The target was the cold shock-like protein CspA.

Target sequence: METGIVKWFNDAKGFGFITSDSGGEDLFAHFSEIRTEGFKSLKENQRVSFDVKAGPKGKQAANIQPL

Starting antibody Fv, numbered sequentially along each chain: VH: EVQLVESGGGLVQPGGSLRLSCAASGFTFSSYTMNWVRQAPGKGLEWVGEIESKAYSYTTHYAESVKGRFTISRDDSKNSLYLQMNSLKTEDTAVYYCARSITRGENILNLGSKDQPWGQGTTVTVSS VL: DIVMTQTPLSLSVTPGQPASISCKSSQSYGEYILASFLNWVLQKPGQSPQRLIYEASKRDSGVPDRFSGSGSGTDFTLKISRVEAEDVGVYYCMQFIKNTTFGQGTKLEIK

Here is the predicted structure of the unmutated complex.
Amino acid sequence: METGIVKWFNDAKGFGFITSDSGGEDLFAHFSEIRTEGFKSLKENQRVSFDVKAGPKGKQAANIQPL
Amino acid sequence: EVQLVESGGGLVQPGGSLRLSCAASGFTFSSYTMNWVRQAPGKGLEWVGEIESKAYSYTTHYAESVKGRFTISRDDSKNSLYLQMNSLKTEDTAVYYCARSITRGENILNLGSKDQPWGQGTTVTVSS
Amino acid sequence: DIVMTQTPLSLSVTPGQPASISCKSSQSYGEYILASFLNWVLQKPGQSPQRLIYEASKRDSGVPDRFSGSGSGTDFTLKISRVEAEDVGVYYCMQFIKNTTFGQGTKLEIK
């Protein structure tokens, strides 16, 4: 489990990127990994927790939860 | 068949205004983000801006070159996209295209980029 | 904004010979994400732009198999294995991951 800040998220496209507090490349964040009720969305500069997983498009954030 | 047809182009003097329209058919227009793209004579393609669907509050984004002068709007009941151009400059002379953007894909393997049709264009000439 | 840089900007090709166009992004999104939003479009003389390749490597419907796209990370390539007269026009790469930006275009001519 890592923490970080949402760099940006586009609601219409359903994805964005998270900058991890541990550094490294920004992580792809798809709306299907967002663990909130209702419409799945993130906001720029929002604090989040997440797991890092390897996927078919490289590393991505998984199990994304607002903090 | 998806079709996008632009209209409303013409000759206008610097400082003037013009409103372009794009009539959409063959798809659920109300579900899509829509774009305007332009091409000045002898130049490359330049993105002008976009308007998101009602689900995203019709949010708009603009290229810096047109911000404050151009306004994108839509009427989902008429399947129509609009570009209101104010304070026109000679450098706004171009062919203007409308284009359909993506929607949300289900997952990382399907990001919604499969089909992005373009219109045929309408010509705006800004000169004295 | 993400700058897409095409090389060359102009290309003159003998019919039947191959052509190759490079497109490089100013910003990385890891190895595979940008490819998902990387299109190649062709504008033939007097026509509106038409998509040729989407997702960096997938041909649009009706596009001949002599066109192929490849690349990952920030570096993308469009290849034409055997250029024909009908291939003349200006080729643009474009990306739309955040906002939409286009390369400068590569004019392909027959010599």
């Amino acid at each position: 489990m890592e923490t970080g800040i949402v760099k940006w998220f586009n609601d219409a496209k359903g994805f964005g990127f998270i900058t991890s507090d541990s550094g490294g490349e920004d992580l792809f964040a798809h709306f299907s990994e967002i663990r909130t009720e209702g419409f799945k969305s993130l906001k720029e500069n929002q604090r989040v927790s997440f797991d890092v997983k390897a996927g078919p498009k490289g590393k991505q954030a998984a199990n994304i939860q607002p903090l | 068949e998806v079709q996008l047809v632009e209209s409303g182009g013409g000759l206008v003097q610097p400082g003037g205004s013009l409103r372009l329209s794009c009539a959409a058919s063959g798809f659920t227009f109300s579900s899509y983000t829509m774009n305007w793209v332009r091409q000045a004579p002898g130049k490359g393609l330049e993105w002008v801006g976009e308007i998101e669907s009602k689900a995203y509050s019709y949010t708009t984004h603009y290229a810096e070159s047109v911000k404050g002068r151009f306004t994108i709007s839509r009427d989902d009941s008429k399947n129509s996209l609009y570009l209101q151009m104010n304070s026109l400059k000679t450098e706004d002379t171009a062919v203007y295209y409308c284009a359909r953007s993506i929607t949300r894909g289900e997952n990382i393997l399907n990001l919604g980029s499969k089909d992005q049709p373009w219109g045929q264009g309408t010509t705006v000439t800004v000169s004295s | 904004d993400i700058v897409m840089t095409q090389t060359p900007l102009s290309l003159s090709v003998t019919p039947g010979q191959p052509a190759s166009i490079s497109c490089k992004s100013s910003q990385s999104y890891g190895e595979y994400i940008l490819a998902s939003f990387l299109n190649w479009v062709l504008q033939k003389p007097g026509q509106s732009p038409q998509r040729l390749i989407y997702e960096a490597s997938k041909r649009d419907s009706g596009v001949p198999d002599r066109f192929s796209g490849s690349g990952s990370g920030t570096d993308f390539t469009l290849k034409i294995s055997r250029v024909e007269a009908e291939d003349v026009g200006v080729y643009y790469c474009m990306q739309f991951i955040k906002n939409t930006t286009f390369g400068q275009g590569t004019k392909l001519e027959i010599k």

Every structure and outcome here reflects how a structure prediction model saw the interface, and none was measured in a laboratory.

## Light-chain Phe37→Tyr

Light-chain Phe37→Tyr, in CDR-L1, sharply reduced predicted binding relative to the starting design, which remained the reference. The phenylalanine had rested against target Phe15, whereas the mutant could not be placed reliably on the target. The added hydroxyl may have been hard to accommodate at this aromatic contact.

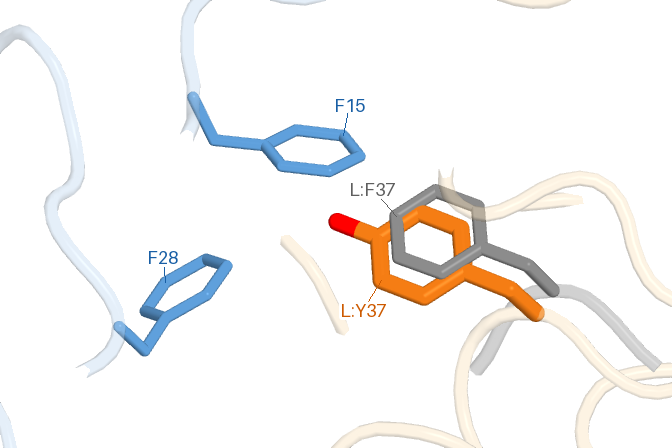
Light-chain Phe37→Tyr, with the old side chain in gray, the new one in orange, and target Phe15 and Phe28 in blue. These views use one predicted model apiece and draw its polar contacts as dashes; a bond that most other predictions lack is treated as absent in the text.

## Heavy-chain Arg104→Gln

Predicted affinity decreased with heavy-chain Arg104→Gln in CDR-H3. The arginine had hydrogen-bonded to the target backbone at Asp11 and Lys40, shared a backbone hydrogen bond with Ala12, and lain against Lys13, Gly14, Phe31 and Phe39. Glutamine kept much of this but lost target Lys40 and Phe39, suggesting that it was too short to span the site. Heavy-chain Ile108 and Leu109 also lost contact with target Pro56.

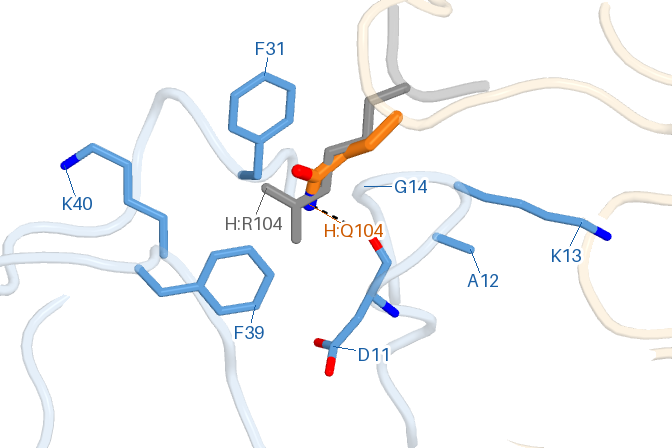
Heavy-chain Arg104→Gln among target residues including Asp11, Phe31, Phe39 and Lys40.

## Heavy-chain Arg104→Phe

Heavy-chain Arg104→Phe greatly reduced predicted binding. No dependable bound arrangement emerged, so the new contacts could not be assessed. A phenyl ring cannot donate arginine's hydrogen bonds, and hydrophobic contact with target Phe31 and Phe39 was presumably no substitute.

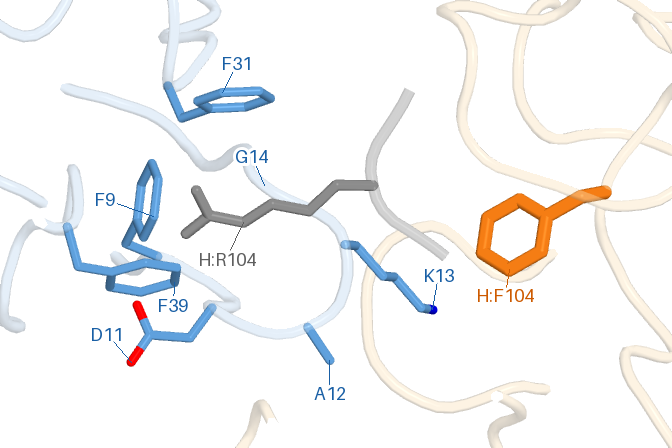
Heavy-chain Arg104→Phe laid onto the reference pose, with target residues including Phe9, Asp11, Phe31 and Phe39.

## Heavy-chain Ser101→Lys

With heavy-chain Ser101→Lys, also in CDR-H3, predicted binding was reduced. The serine had only grazed target Lys13, and the mutation put another positive charge close to it. Repulsion probably outweighed a new hydrogen bond between the backbone of light-chain Ile97 and that same target lysine.

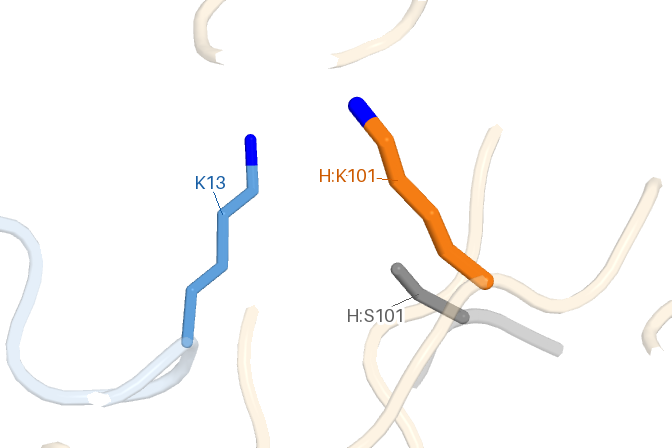
Heavy-chain Ser101→Lys beside target Lys13.

## Heavy-chain Tyr56→Trp

The CDR-H2 mutation heavy-chain Tyr56→Trp decreased predicted affinity. Tryptophan met target Asp11, Ala12 and Phe39 just as tyrosine had, while heavy-chain Ile108 lost its contact with target Pro56. The larger ring may have shifted the overall fit, although the local contacts did not explain the decrease.

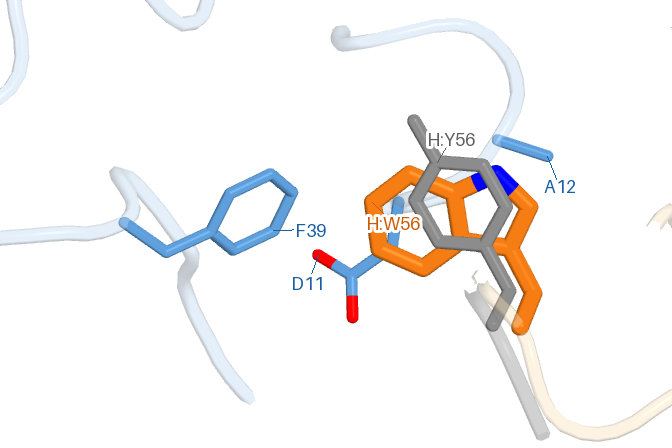
Heavy-chain Tyr56→Trp with target Asp11, Ala12 and Phe39.

## Heavy-chain Glu52→Leu

Predicted binding was essentially unchanged by heavy-chain Glu52→Leu in CDR-H2, and the mutation was not kept. Both side chains sat against target Ala12. The carboxylate apparently contributed little on balance, and a hydrophobic replacement offered nothing more.

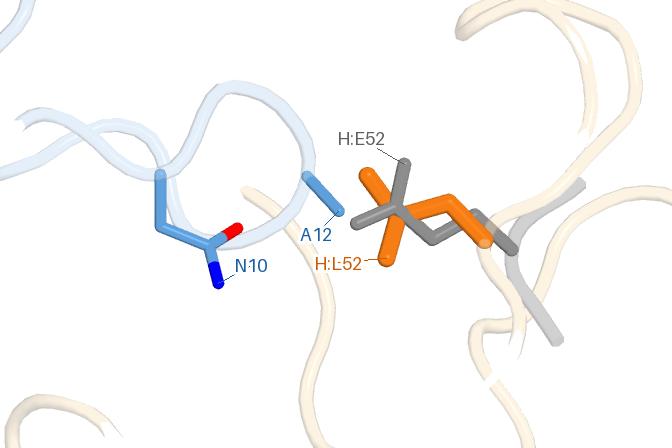
Heavy-chain Glu52→Leu near target Asn10 and Ala12.

## Heavy-chain Tyr56→Phe

Heavy-chain Tyr56→Phe left predicted affinity about the same, so the reference kept its tyrosine. Phenylalanine preserved the contacts with target Asp11, Ala12 and Phe39. Together with the tryptophan mutant, this suggested that a single aromatic ring suited the site and that the hydroxyl was dispensable.

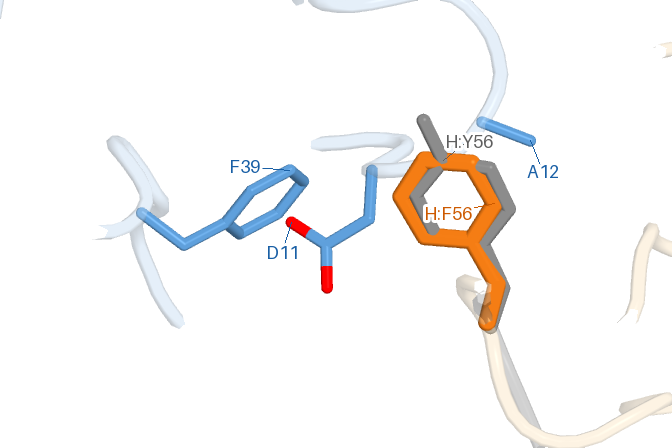
Heavy-chain Tyr56→Phe with target Asp11, Ala12 and Phe39.

## Heavy-chain Gly105→Gln

Heavy-chain Gly105→Gln, in CDR-H3, improved predicted binding, and this mutant became the reference. The residue's backbone hydrogen bond to target His30 persisted. Next to it, heavy-chain Glu106 gained contact with target Phe31, while heavy-chain Arg104 lost contact with target Lys13. Since the glutamine side chain found no partner of its own, the benefit may have come from reshaping or stiffening the loop at a flexible glycine.

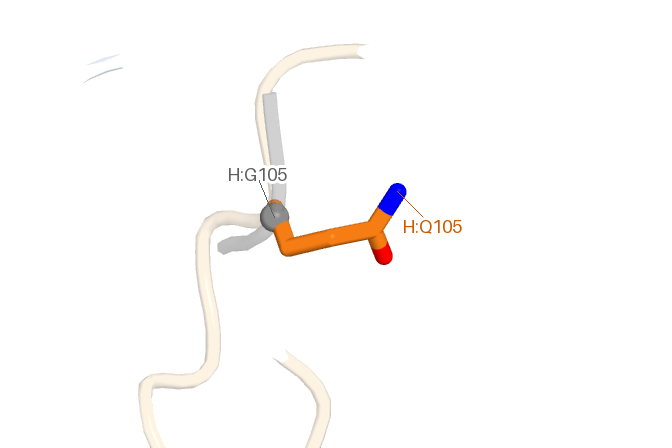
Heavy-chain Gly105→Gln, with no target residue close enough to be drawn.

## Heavy-chain Glu52→Arg

Predicted affinity increased with heavy-chain Glu52→Arg, which joined Gln105 in the reference. Arginine retained the contact with target Ala12 and added a hydrogen bond to Asn10 and a salt bridge with Asp11. Elsewhere, heavy-chain Arg104 gave up a salt bridge with target Asp11, and light-chain Ile97 gained contact with target Trp8. Leucine had already removed the negative charge to no effect, so the new polar bonds were the likelier source of the gain.

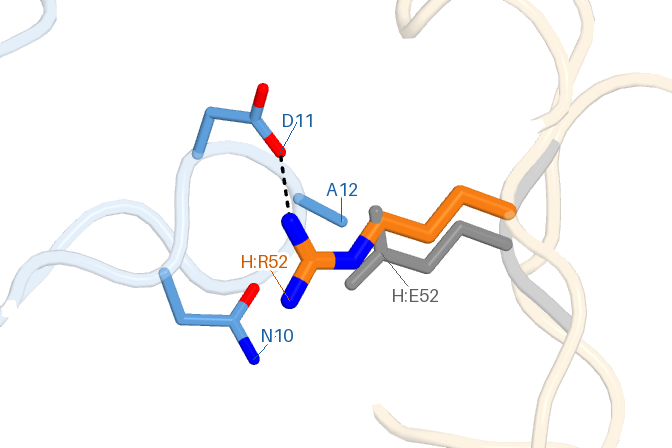
Heavy-chain Glu52→Arg with target Asn10, Asp11 and Ala12.

## Heavy-chain Glu106→Asp

Heavy-chain Glu106→Asp, in CDR-H3, reduced predicted binding and was set aside. Glutamate had leaned against target Phe31, whereas aspartate made no consistent contact with the target. The charge was the same, so shorter reach was a plausible cause, at least in this reference.

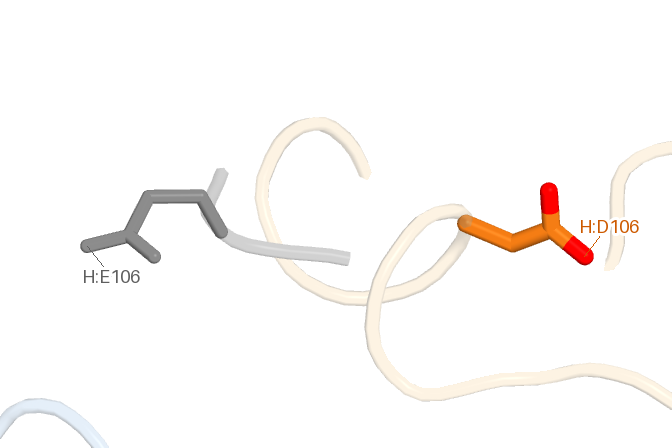
Heavy-chain Glu106→Asp, with the reference binder laid onto the mutant's pose and no target residue near enough to be drawn.

## Heavy-chain Asn107→Asp

One position along, heavy-chain Asn107→Asp decreased predicted affinity. Neither residue engaged the target consistently, so the contacts offered no explanation. A negative charge beside heavy-chain Glu106 might have disturbed the loop.

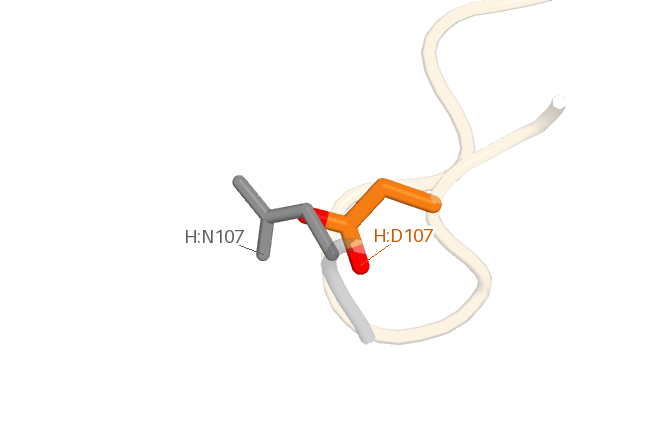
Heavy-chain Asn107→Asp, with no target residue within drawing range.

## Heavy-chain Lys114→Glu

Predicted binding was improved by heavy-chain Lys114→Glu in CDR-H3, and the mutation was carried forward with Arg52 and Gln105. Neither lysine nor glutamate had a lasting contact with the target that could account for this. The charge reversal may have altered the loop's conformation or eased long-range repulsion from the lysines on this face of the target.

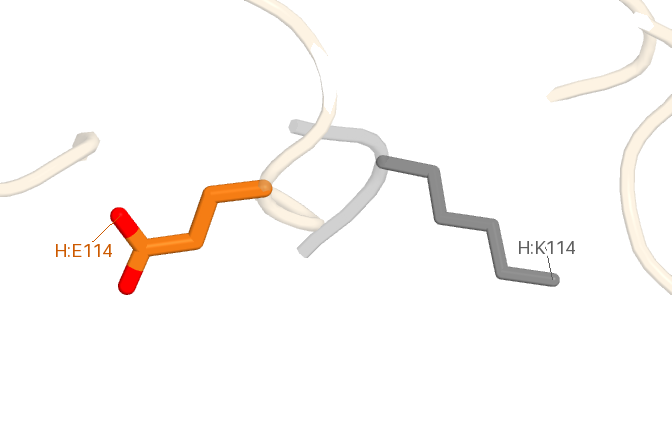
Heavy-chain Lys114→Glu, with no target residue close enough to appear.

## Heavy-chain Leu109→Gly

Heavy-chain Leu109→Gly, in CDR-H3, left predicted binding roughly unchanged and was not adopted. Leucine had lain against target Pro56, while glycine only brushed target Lys57. Tolerance of losing the whole side chain suggested that the proline contact contributed little.

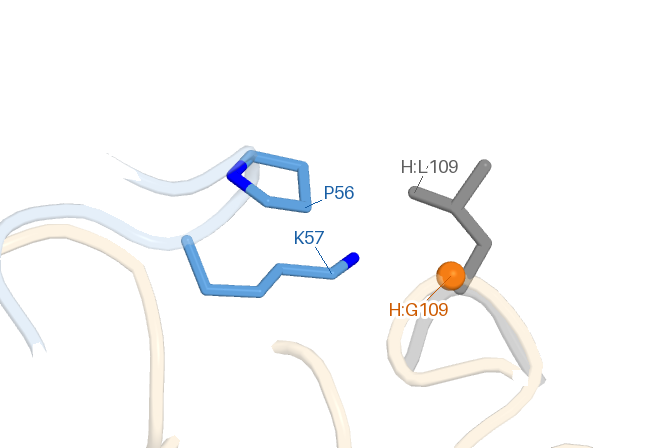
Heavy-chain Leu109→Gly near target Pro56 and Lys57.

## Heavy-chain Glu106→Asp with Glu114 present

When heavy-chain Glu106→Asp was made in the reference that now carried Glu114, predicted affinity was about unchanged, and glutamate stayed. Glutamate's contact with target Phe31 gave way to faint contacts with His30 and Phe31, and heavy-chain Ile108 traded target His30 for Pro56. That adjustment may have offset the shorter side chain. The differing outcomes suggested that any preference for glutamate was modest or depended on the surrounding sequence.

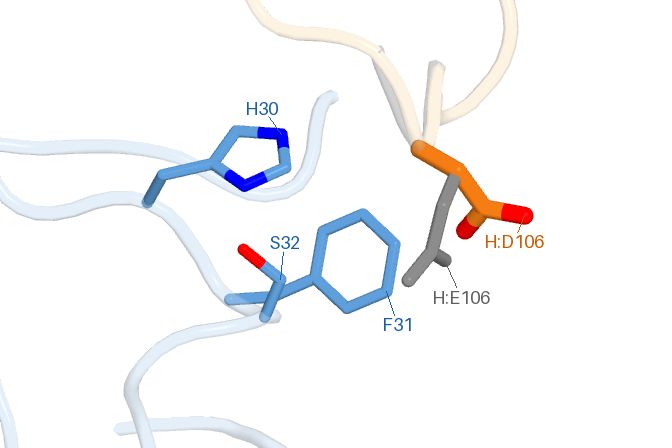
Heavy-chain Glu106→Asp with target His30, Phe31 and Ser32.

## Heavy-chain Thr33→Lys

Predicted affinity decreased steeply with heavy-chain Thr33→Lys in CDR-H1. Threonine had made only marginal contact with target Ala12. Lysine brought a positive charge near target Lys13, and heavy-chain Arg52 lost both its hydrogen bond to target Asn10 and its salt bridge with Asp11. Repulsion combined with the loss of those bonds probably explained the size of the drop.

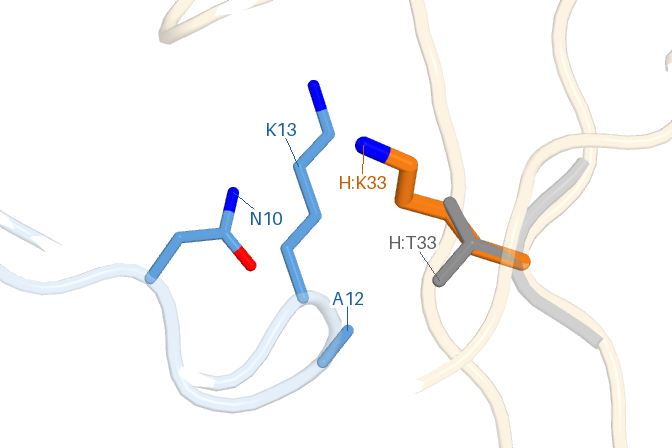
Heavy-chain Thr33→Lys with target Asn10, Ala12 and Lys13.

## Heavy-chain Arg104→Leu

Heavy-chain Arg104→Leu severely reduced predicted binding. In the reference, arginine still bonded to the target backbone at Asp11 and Lys40 and lay against Lys13, Gly14, Phe31 and Phe39, but the mutant's position on the target was uncertain. Like phenylalanine, leucine has no side-chain hydrogen-bond donor, which may explain why both fared worse than the polar glutamine.

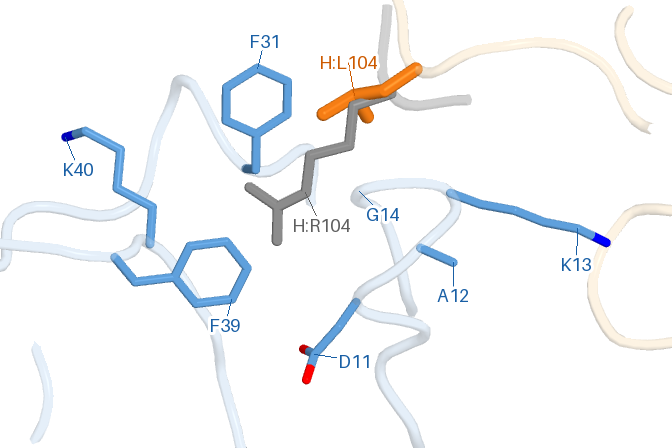
Heavy-chain Arg104→Leu among target residues including Asp11, Phe31, Phe39 and Lys40.

## The final design and the target's preferences

The best design carried heavy-chain Glu52→Arg + Gly105→Gln + Lys114→Glu with the original light chain, and its predicted binding was greatly improved over the start. Its interface was modelled with confidence.

Final sequence: VH: EVQLVESGGGLVQPGGSLRLSCAASGFTFSSYTMNWVRQAPGKGLEWVGEIRSKAYSYTTHYAESVKGRFTISRDDSKNSLYLQMNSLKTEDTAVYYCARSITRQENILNLGSEDQPWGQGTTVTVSS VL: DIVMTQTPLSLSVTPGQPASISCKSSQSYGEYILASFLNWVLQKPGQSPQRLIYEASKRDSGVPDRFSGSGSGTDFTLKISRVEAEDVGVYYCMQFIKNTTFGQGTKLEIK

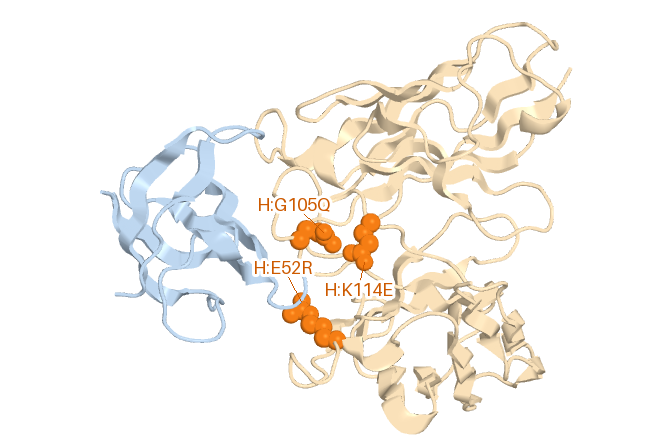
The whole final complex, with the target in pale blue, the binder in pale orange, and the side chains of heavy-chain Arg52, Gln105 and Glu114 as orange spheres.

The predictions favored a binder that covered the target's exposed aromatic residues with aromatic and aliphatic side chains. Light-chain Tyr29, Ile33, Phe37 and Ile97, with heavy-chain Leu111, covered target Phe15, Phe17 and Phe28. Of these binder positions only Phe37 was tested, and it did not tolerate even an added hydroxyl.

At the target's Asn10 to Gly14 stretch, the predictions favored arginine at heavy-chain 104, to bridge the target backbone at Asp11 and Lys40, and at heavy-chain 52, to engage target Asn10 and Asp11. Heavy-chain 56 accepted tyrosine or phenylalanine. Elsewhere in heavy-chain CDR-H3, Gln105, Asn107 and Glu114 were preferred, apparently for indirect reasons, Glu106 was the safer of the two acids, and the Leu109 side chain was dispensable.

The changes to avoid, as far as the predictions went, were tyrosine at light-chain 37, tryptophan at heavy-chain 56, lysine near target Lys13 at heavy-chain 33 or 101, and replacement of heavy-chain Arg104, especially by a hydrophobic residue.